# Mutating a nanobody against the flagellar protein FliT

Target, FliT from Jeotgalibaca: MSNRLTVLEEMNHVLDSWDNQAESGADIIQQMKPLIEGLKGLPNDPYTVEEDQLLKDIYKKETRLVSVMEVAREEIAQELIGLNKNKTAAQHYVYSKQTPIFVNQEL

Starting nanobody, numbered sequentially rather than by an antibody scheme: QVQLVESGGGLVQAGGSLRLSCAASGFPVRIFIMYWYRQAPGKEREWVAAIDGDDDSTEYADSVKGRFTISRDNAKNTVYLQMNSLKPEDTAVYYCYVFFFGEYWGQGTQVTVSA

This is the structural model for those sequences.
């Protein structure tokens, strides 16, 4: 396992490789999973200024990825409900808590 | 390992004050939005307060505005909730929360406000 800075740099690289399309987002998430687990398994030493900046960048990119995928999933669900009113299989997904998004971040 | 540990709860008379602490490890609190939630018996968990990582801007539920103050000490990697003018309806288990590539909740600390 590389040190924390190396893990953060690879996470940033994986997110930068994303083509911004919802269709490829699942692949990016799968690539991120082992890096996230590695990061969580490292010692809890205080973050350096360089690590802080990388973590901020990664967090923003990850948040955007998840948001793009959630919007796409909602659009697909609405399309199915609208196109097939007579089908019994139309299901409205119950979203995970959206508490972080629900808290006002407009400031 | 990401961990959140709340403390400072207890029994207090109405009109009193308590300060809750949330000690965080495994991530820097100064970067992330940190939240306080509470859950009263038989009720759903509800949001109480949040503090933004970069600019220290704060937000509060209407029921606690003017009475509660969220703050942080970045050197101690700790978030606080100062609760003043406490009311019996503030009785709940109070939870610290962060989204750090997944949801993390503390174990909670009980606050009981007697009439």
């Amino acid at each position: 396992m590389s040190n924390r800075l190396t893990v953060l740099e690879e996470m940033n690289h994986v997110l930068d490789s994303w083509d911004n399309q919802a269709e490829s987002g699942a692949d990016i998430i799968q690539q991120m999973k082992p890096l996230i687990e590695g990061l969580k398994g490292l010692p809890n030493d205080p973050y350096t200024v360089e690590e802080d900046q990388l973590l901020k960048d990664i967090y923003k990119k990850e948040t955007r990825l998840v948001s793009v995928m959630e919007v796409a999933r909602e659009e697909i669900a609405q399309e199915l409900i609208g196109l097939n009113k007579n089908k019994t299989a139309a299901q409205h997904y119950v979203y995970s808590k959206q508490t972080p998004i629900f808290v006002n971040q407009e400031l | 390992q990401v961990q959140l540990v709340e403390s400072g709860g207890g029994l207090v008379q109405a009109g009193g004050s308590l300060r809750l602490s949330c000690a965080a490890s495994g991530f820097p609190v100064r970067i992330f939005i940190m939240y306080w939630y509470r859950q009263a018996p038989g009720k759903e968990r509800e949001w109480v307060a949040a503090i933004d990582g970069d600019d220290d801007s704060t937000e509060y539920a209407d029921s606690v505005k003017g009475r509660f103050t969220i703050s942080r000490d970045n050197a101690k990697n700790t978030v606080y909730l100062q609760m003043n003018s406490l009311k019996p309806e503030d009785t709940a288990v109070y939870y610290c929360y962060v989204f750090f590539f997944g949801e993390y909740w503390g174990q909670g600390t009980q606050v009981t406000v007697s009439a």

All structures and binding changes here are computational predictions, not experimental observations.

## The nonpolar contacts of CDR1 and CDR3

Problem 1. Is the binder predicted to bind better with I to L at position 31, in CDR1?

Solution. No, about the same. Like isoleucine, leucine rests against target D52 and L55, but it lets go of target K56. The binder shifts, trading contacts elsewhere for no net benefit. The starting design remains the incumbent, the best so far.

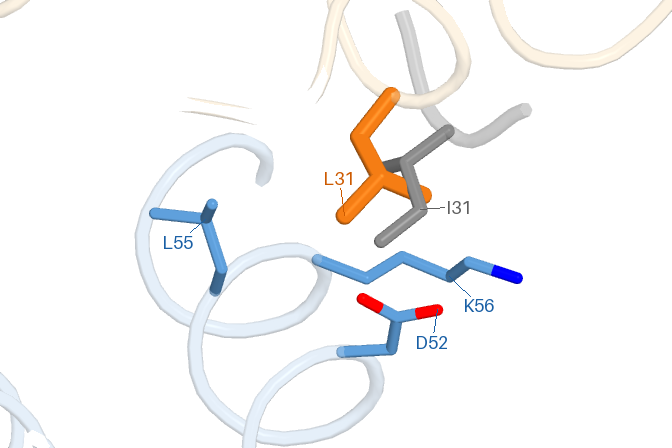
I to L at position 31 beside target D52, L55 and K56, with the old side chain gray, the new one orange and target residues blue. Here and below, any dashes link polar atoms that lie close in one sampled model; some don't hold up in repeat predictions, and the text doesn't count them.

Problem 2. Should Y in place of F at position 101, in CDR3, be considered a downgrade?

Solution. Yes, a predicted downgrade. Phenylalanine lies against target M11, I36, L55 and I58. Tyrosine keeps only I36 of these, while packing against target K40 and hydrogen-bonding to target E62. Satisfying its hydroxyl may draw the ring away from the nonpolar patch.

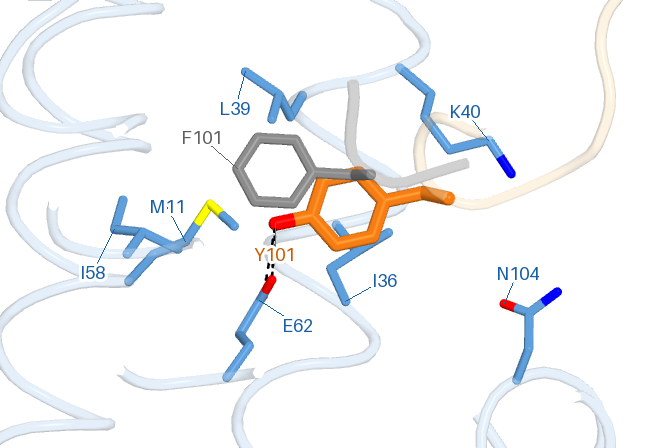
F to Y at position 101, with target M11, I36, K40 and E62.

Problem 3. Does the binder gain or lose affinity with I to V at position 31?

Solution. It gains predicted affinity, and this variant becomes the incumbent. Valine retains isoleucine's contacts with target D52, L55 and K56, and a shift lets binder R30 pack against target D52. The smaller branched side chain may let the loop settle more comfortably.

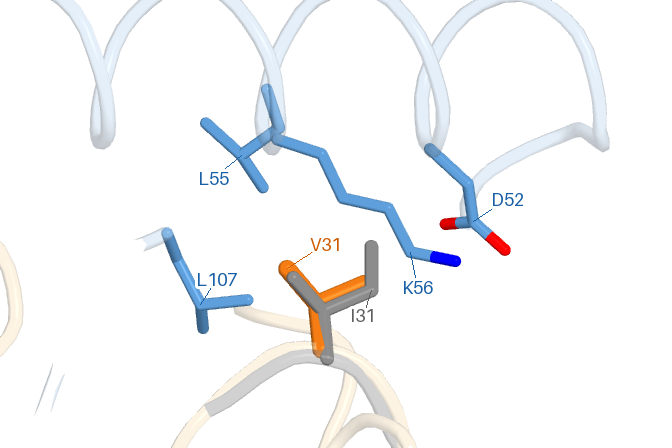
I to V at position 31, with target D52, L55 and K56.

Problem 4. Does F to N at position 32, in CDR1, improve binding?

Solution. No, the prediction is a large regression. Phenylalanine lies against target L55 and Y59, whereas the asparagine variant cannot be reliably placed on the target. A small polar amide probably cannot replace the ring's broad nonpolar surface.

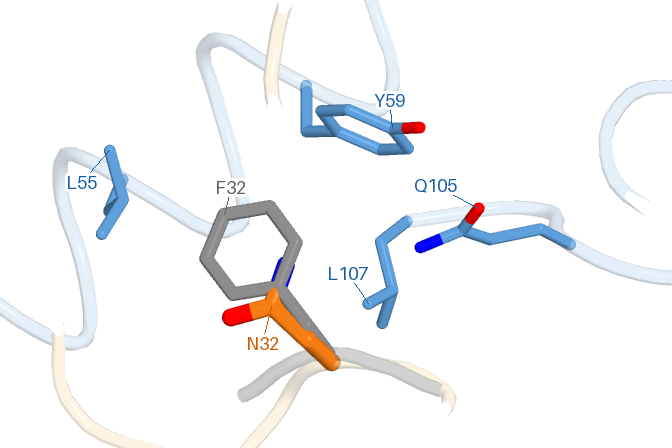
F to N at position 32, laid onto the earlier pose, with target L55 and Y59.

Problem 5. Does F to D at position 100, in CDR3, make a better binder?

Solution. No, a far worse one by prediction. Phenylalanine only grazes target L39, K40, Y47 and L55, yet aspartate leaves no convincing binding arrangement. Such light contacts hardly explain the size of the loss, though burying a charge could be costly.

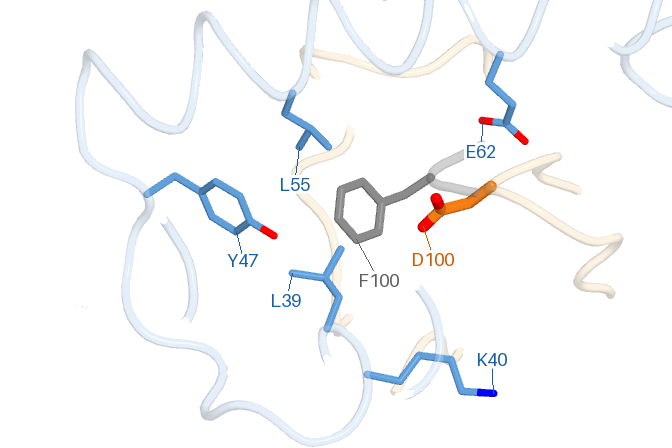
F to D at position 100, with target L39, K40, Y47 and L55.

## Along CDR1 and into CDR2

Problem 6. Does the binder bind better with Y to R at position 35, in CDR1?

Solution. No, predicted binding is about the same, and the incumbent stays. Tyrosine merely brushes target I101, and arginine finds no lasting partner. This position seems to contribute little with either side chain.

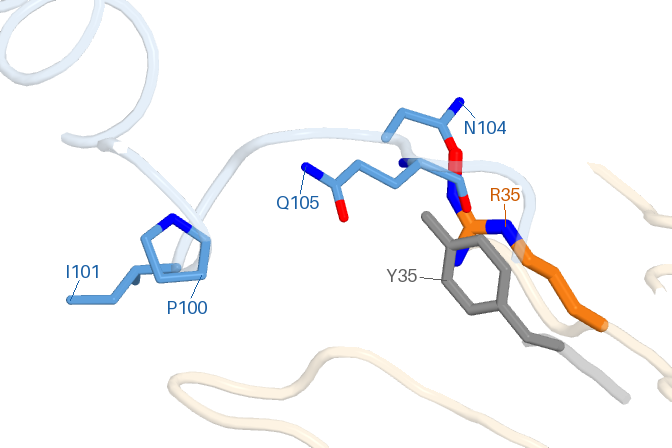
Y to R at position 35, with target P100 and I101.

Problem 7. Is P to D at position 28, in CDR1, a downgrade from the incumbent?

Solution. Yes, a computed downgrade. Proline sits against target Y47 and L55. Aspartate keeps only the former and brings its negative charge near target D52, while binder R30 and V31 stop packing against that residue. Repulsion probably unsettles the loop, outweighing contacts gained elsewhere.

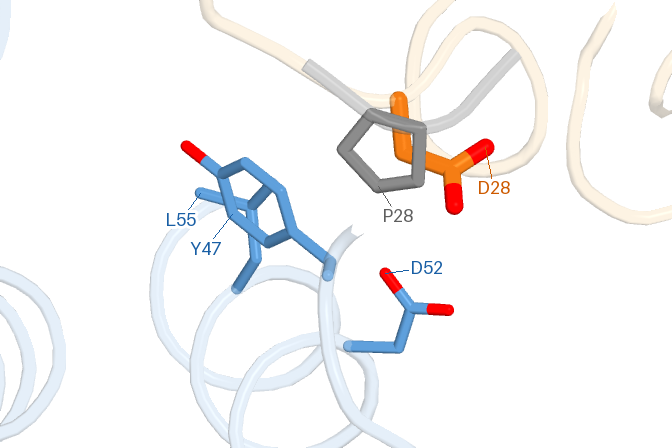
P to D at position 28, with target Y47, D52 and L55.

Problem 8. Is affinity gained or lost with F to Y at position 32?

Solution. Predicted affinity falls sharply. Phenylalanine's packing against target L55 and Y59 gives way to a complex too uncertain to interpret. Since tyrosine only adds a hydroxyl, a ring alone seems insufficient. Together with step 4, this suggests a site that rejects polar groups.

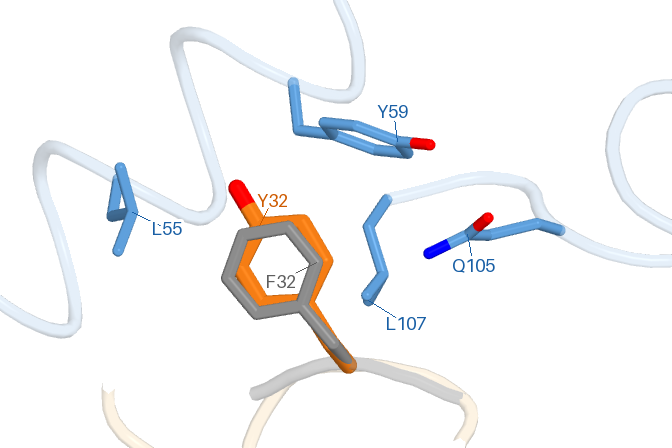
F to Y at position 32, laid onto the earlier pose, with target L55 and Y59.

Problem 9. Does D to E at position 52, in the binder's CDR2, represent an improvement?

Solution. Yes, a predicted improvement, so the incumbent now carries V31 and E52. Aspartate has no stable partner, but glutamate packs against target K97 and forms a salt bridge with it, plausibly thanks to its extra methylene. The pose also shifts, bringing binder I33 against target Y59 and binder W47 against target Q98.

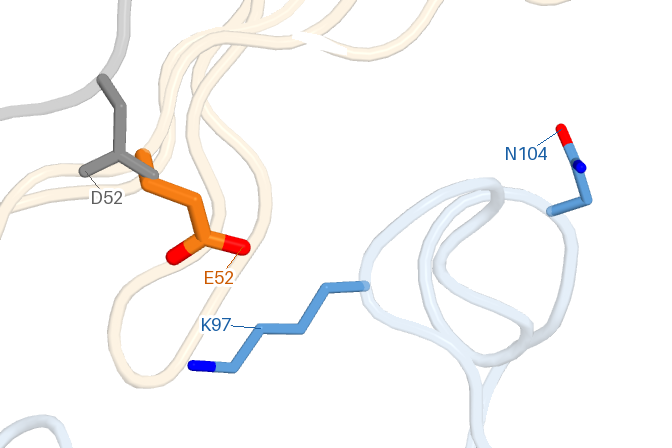
D to E at binder position 52, with target K97 and N104.

## CDR3 and the aromatic contacts

Problem 10. Does F to W at position 101 make a better binder?

Solution. No, predicted binding is essentially unchanged, so F101 stays. In the incumbent's pose, phenylalanine touches target L15, M32, I36 and E62. Tryptophan exchanges the first two for target M11, L55 and I58, while binder I33 loses target Y59. The larger ring seems to fit, with gains and losses cancelling.

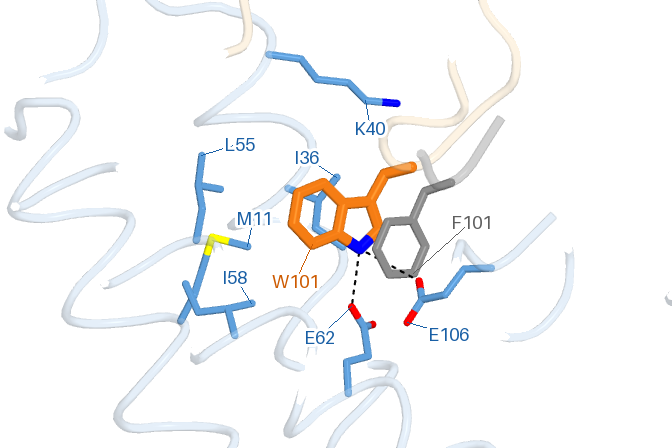
F to W at position 101, the old binder laid onto the new pose, with target M11, I36, L55 and I58.

Problem 11. Does the binder bind better with G to D at position 102, in CDR3?

Solution. No, it is predicted to bind worse. Glycine makes no consistent contact, and aspartate only skims target K40 without forming a salt bridge. The binder shifts, gaining some contacts but separating its V31 from target L55 and its I33 from target Y59. The loop may need glycine's flexibility or small size.

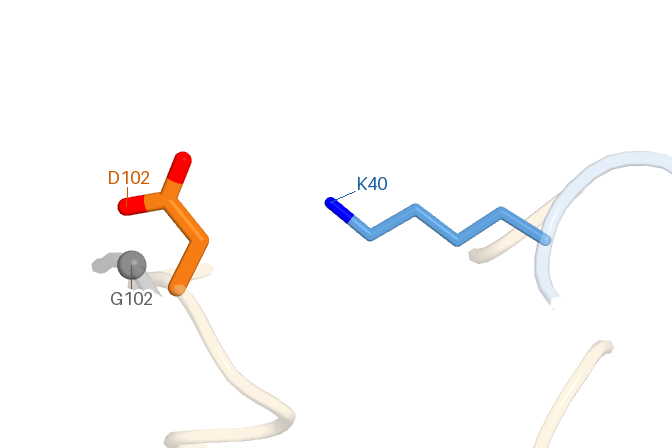
G to D at position 102, with target K40.

Problem 12. Should F to N at position 32, combined with F to W at position 101, count as a downgrade?

Solution. Yes, a large predicted downgrade. The original rings cover target L55 and Y59 and the patch around target I36, but the double mutant has no dependable placement. Tryptophan alone is tolerated in step 10, so suspicion falls on asparagine.

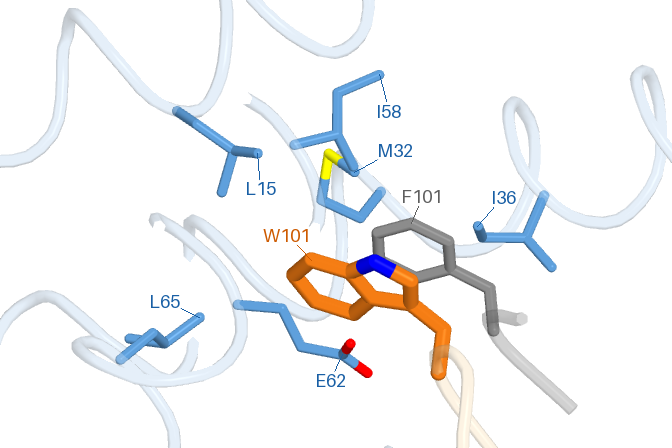
F to W at position 101, with target L15, M32, I36 and E62.

Problem 13. Does the incumbent gain or lose affinity with F to N at position 32 alone?

Solution. It loses a great deal of predicted affinity. Without the ring that meets target L55 and Y59, the binder's position again becomes uncertain. This mutation is therefore enough to account for the loss in step 12.

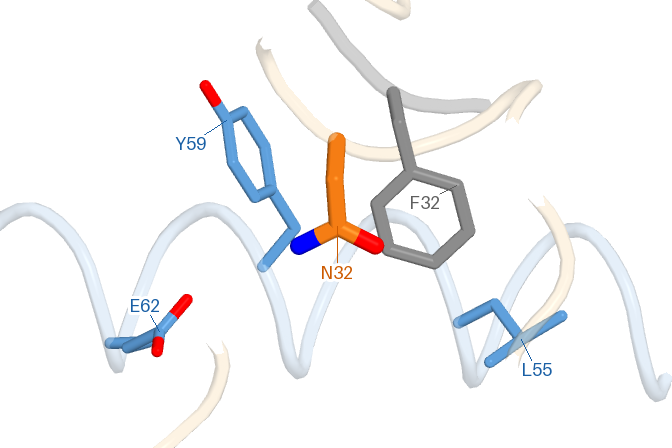
F to N at position 32, with target L55, Y59 and E62.

Problem 14. Is E to D at position 59, in CDR2, together with F to W at position 101, an improvement?

Solution. No, modelled binding is neither better nor worse, and neither mutation is kept. Neither acid at binder position 59 holds on to the target. Tryptophan again trades target L15 and M32 for M11, L55 and I58. The resemblance to step 10 suggests that shortening the acid matters little.

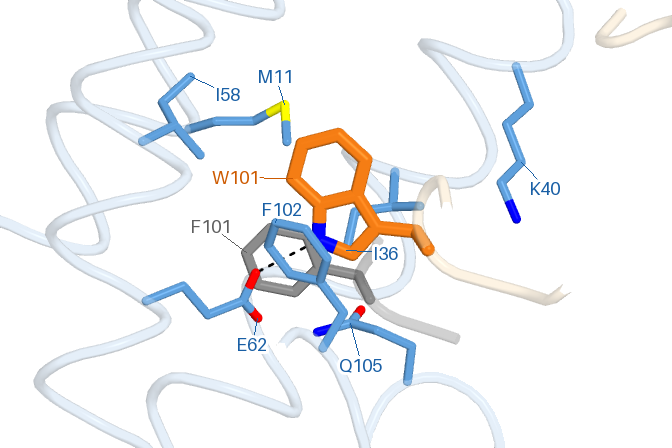
F to W at position 101, with target M11, I36, I58 and E62.

Problem 15. Does F to E at position 100 make this a better binder?

Solution. No, it is predicted to be much worse. Phenylalanine now nestles among target M11, I36, L55, I58 and Y59, and with glutamate no trustworthy pose emerges. Both acids fare badly here, probably because a carboxylate gives up water without replacing the ring's nonpolar packing.

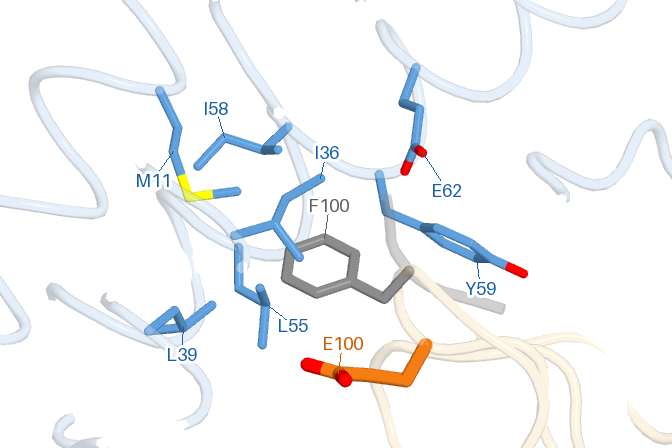
F to E at position 100, with target M11, I36, L55, I58 and Y59.

Problem 16. Does the current incumbent bind better with F to Y at position 101?

Solution. No, predicted binding is far worse. Tyrosine keeps target I36 and hydrogen-bonds to target E62, but loses phenylalanine's contacts with target L15 and M32. Binder I33 also leaves target Y59. Tryptophan bonds to the same glutamate and is tolerated, so the likely difference is that tyrosine recovers less nonpolar packing, despite reaching target F102.

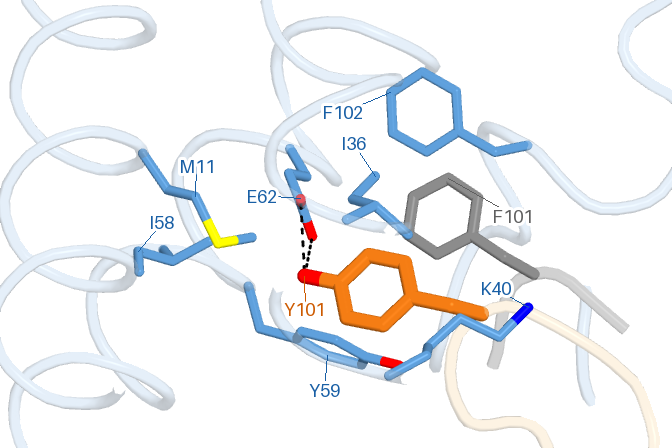
F to Y at position 101, the old binder laid onto the new pose, with target I36, E62 and F102.

## The edges of CDR1 and CDR2

Problem 17. Is G to L at position 26, in CDR1, together with E to I at position 59, a downgrade?

Solution. No, a predicted upgrade, and both mutations join the incumbent. Glycine scarcely reaches target N44, whereas leucine lies against target L39 and K40 and makes a backbone hydrogen bond to target Y47. Binder R30 also regains its bond to that tyrosine's backbone. Binder position 59 has no steady contact before or after. Added nonpolar packing is a plausible explanation, but neither mutation is tested alone, so the credit belongs to the pair.

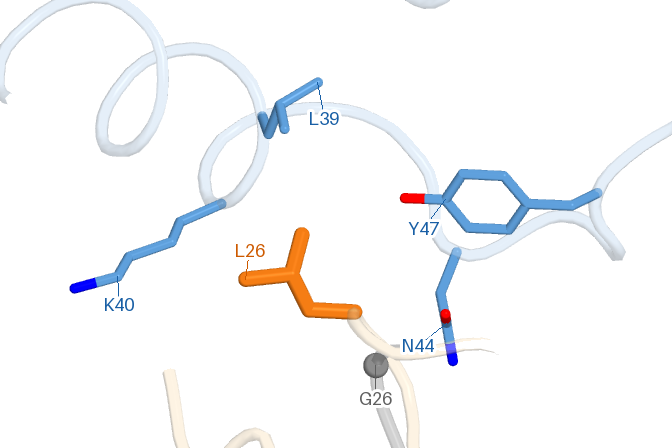
G to L at position 26, with target L39, K40, N44 and Y47.

## The whole interface

The best design carries L26, V31, E52 and I59. It is predicted to bind far better than the start, with moderate confidence in its modelled interface.

Final sequence: QVQLVESGGGLVQAGGSLRLSCAASLFPVRVFIMYWYRQAPGKEREWVAAIEGDDDSTIYADSVKGRFTISRDNAKNTVYLQMNSLKPEDTAVYYCYVFFFGEYWGQGTQVTVSA

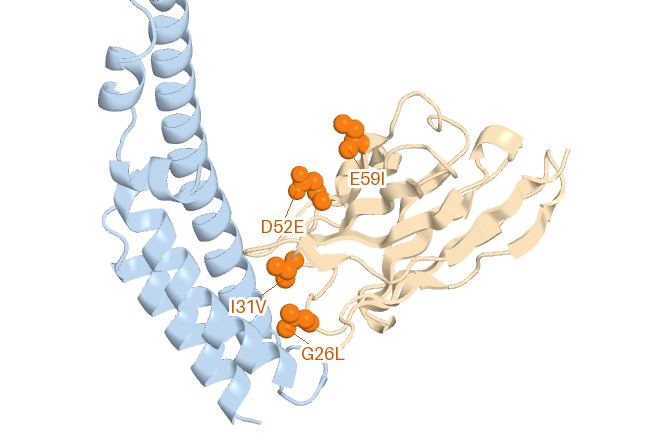
The final complex, target pale blue and binder pale orange, with side chains that differ from the start as orange spheres.

The predictions favor phenylalanines at binder positions 32, 100 and 101, covering the target's nonpolar helical surface around M11, I36, L55, I58 and Y59. Tryptophan is tolerated at binder position 101 but brings no gain.

Around this core, they favor compact nonpolar side chains, P28 and V31, against target L55, with binder R30 forming a salt bridge to target D52. They also favor binder L26 and I59 as a pair, and glutamate over aspartate at binder position 52, although its bridge to target K97 is not among the final design's contacts.

In the binder, the predictions argue against asparagine or tyrosine at position 32, tyrosine at 101, either acid at 100, and aspartate at 28 or 102. On this surface, a new polar contact appears to be a poor trade for lost nonpolar packing.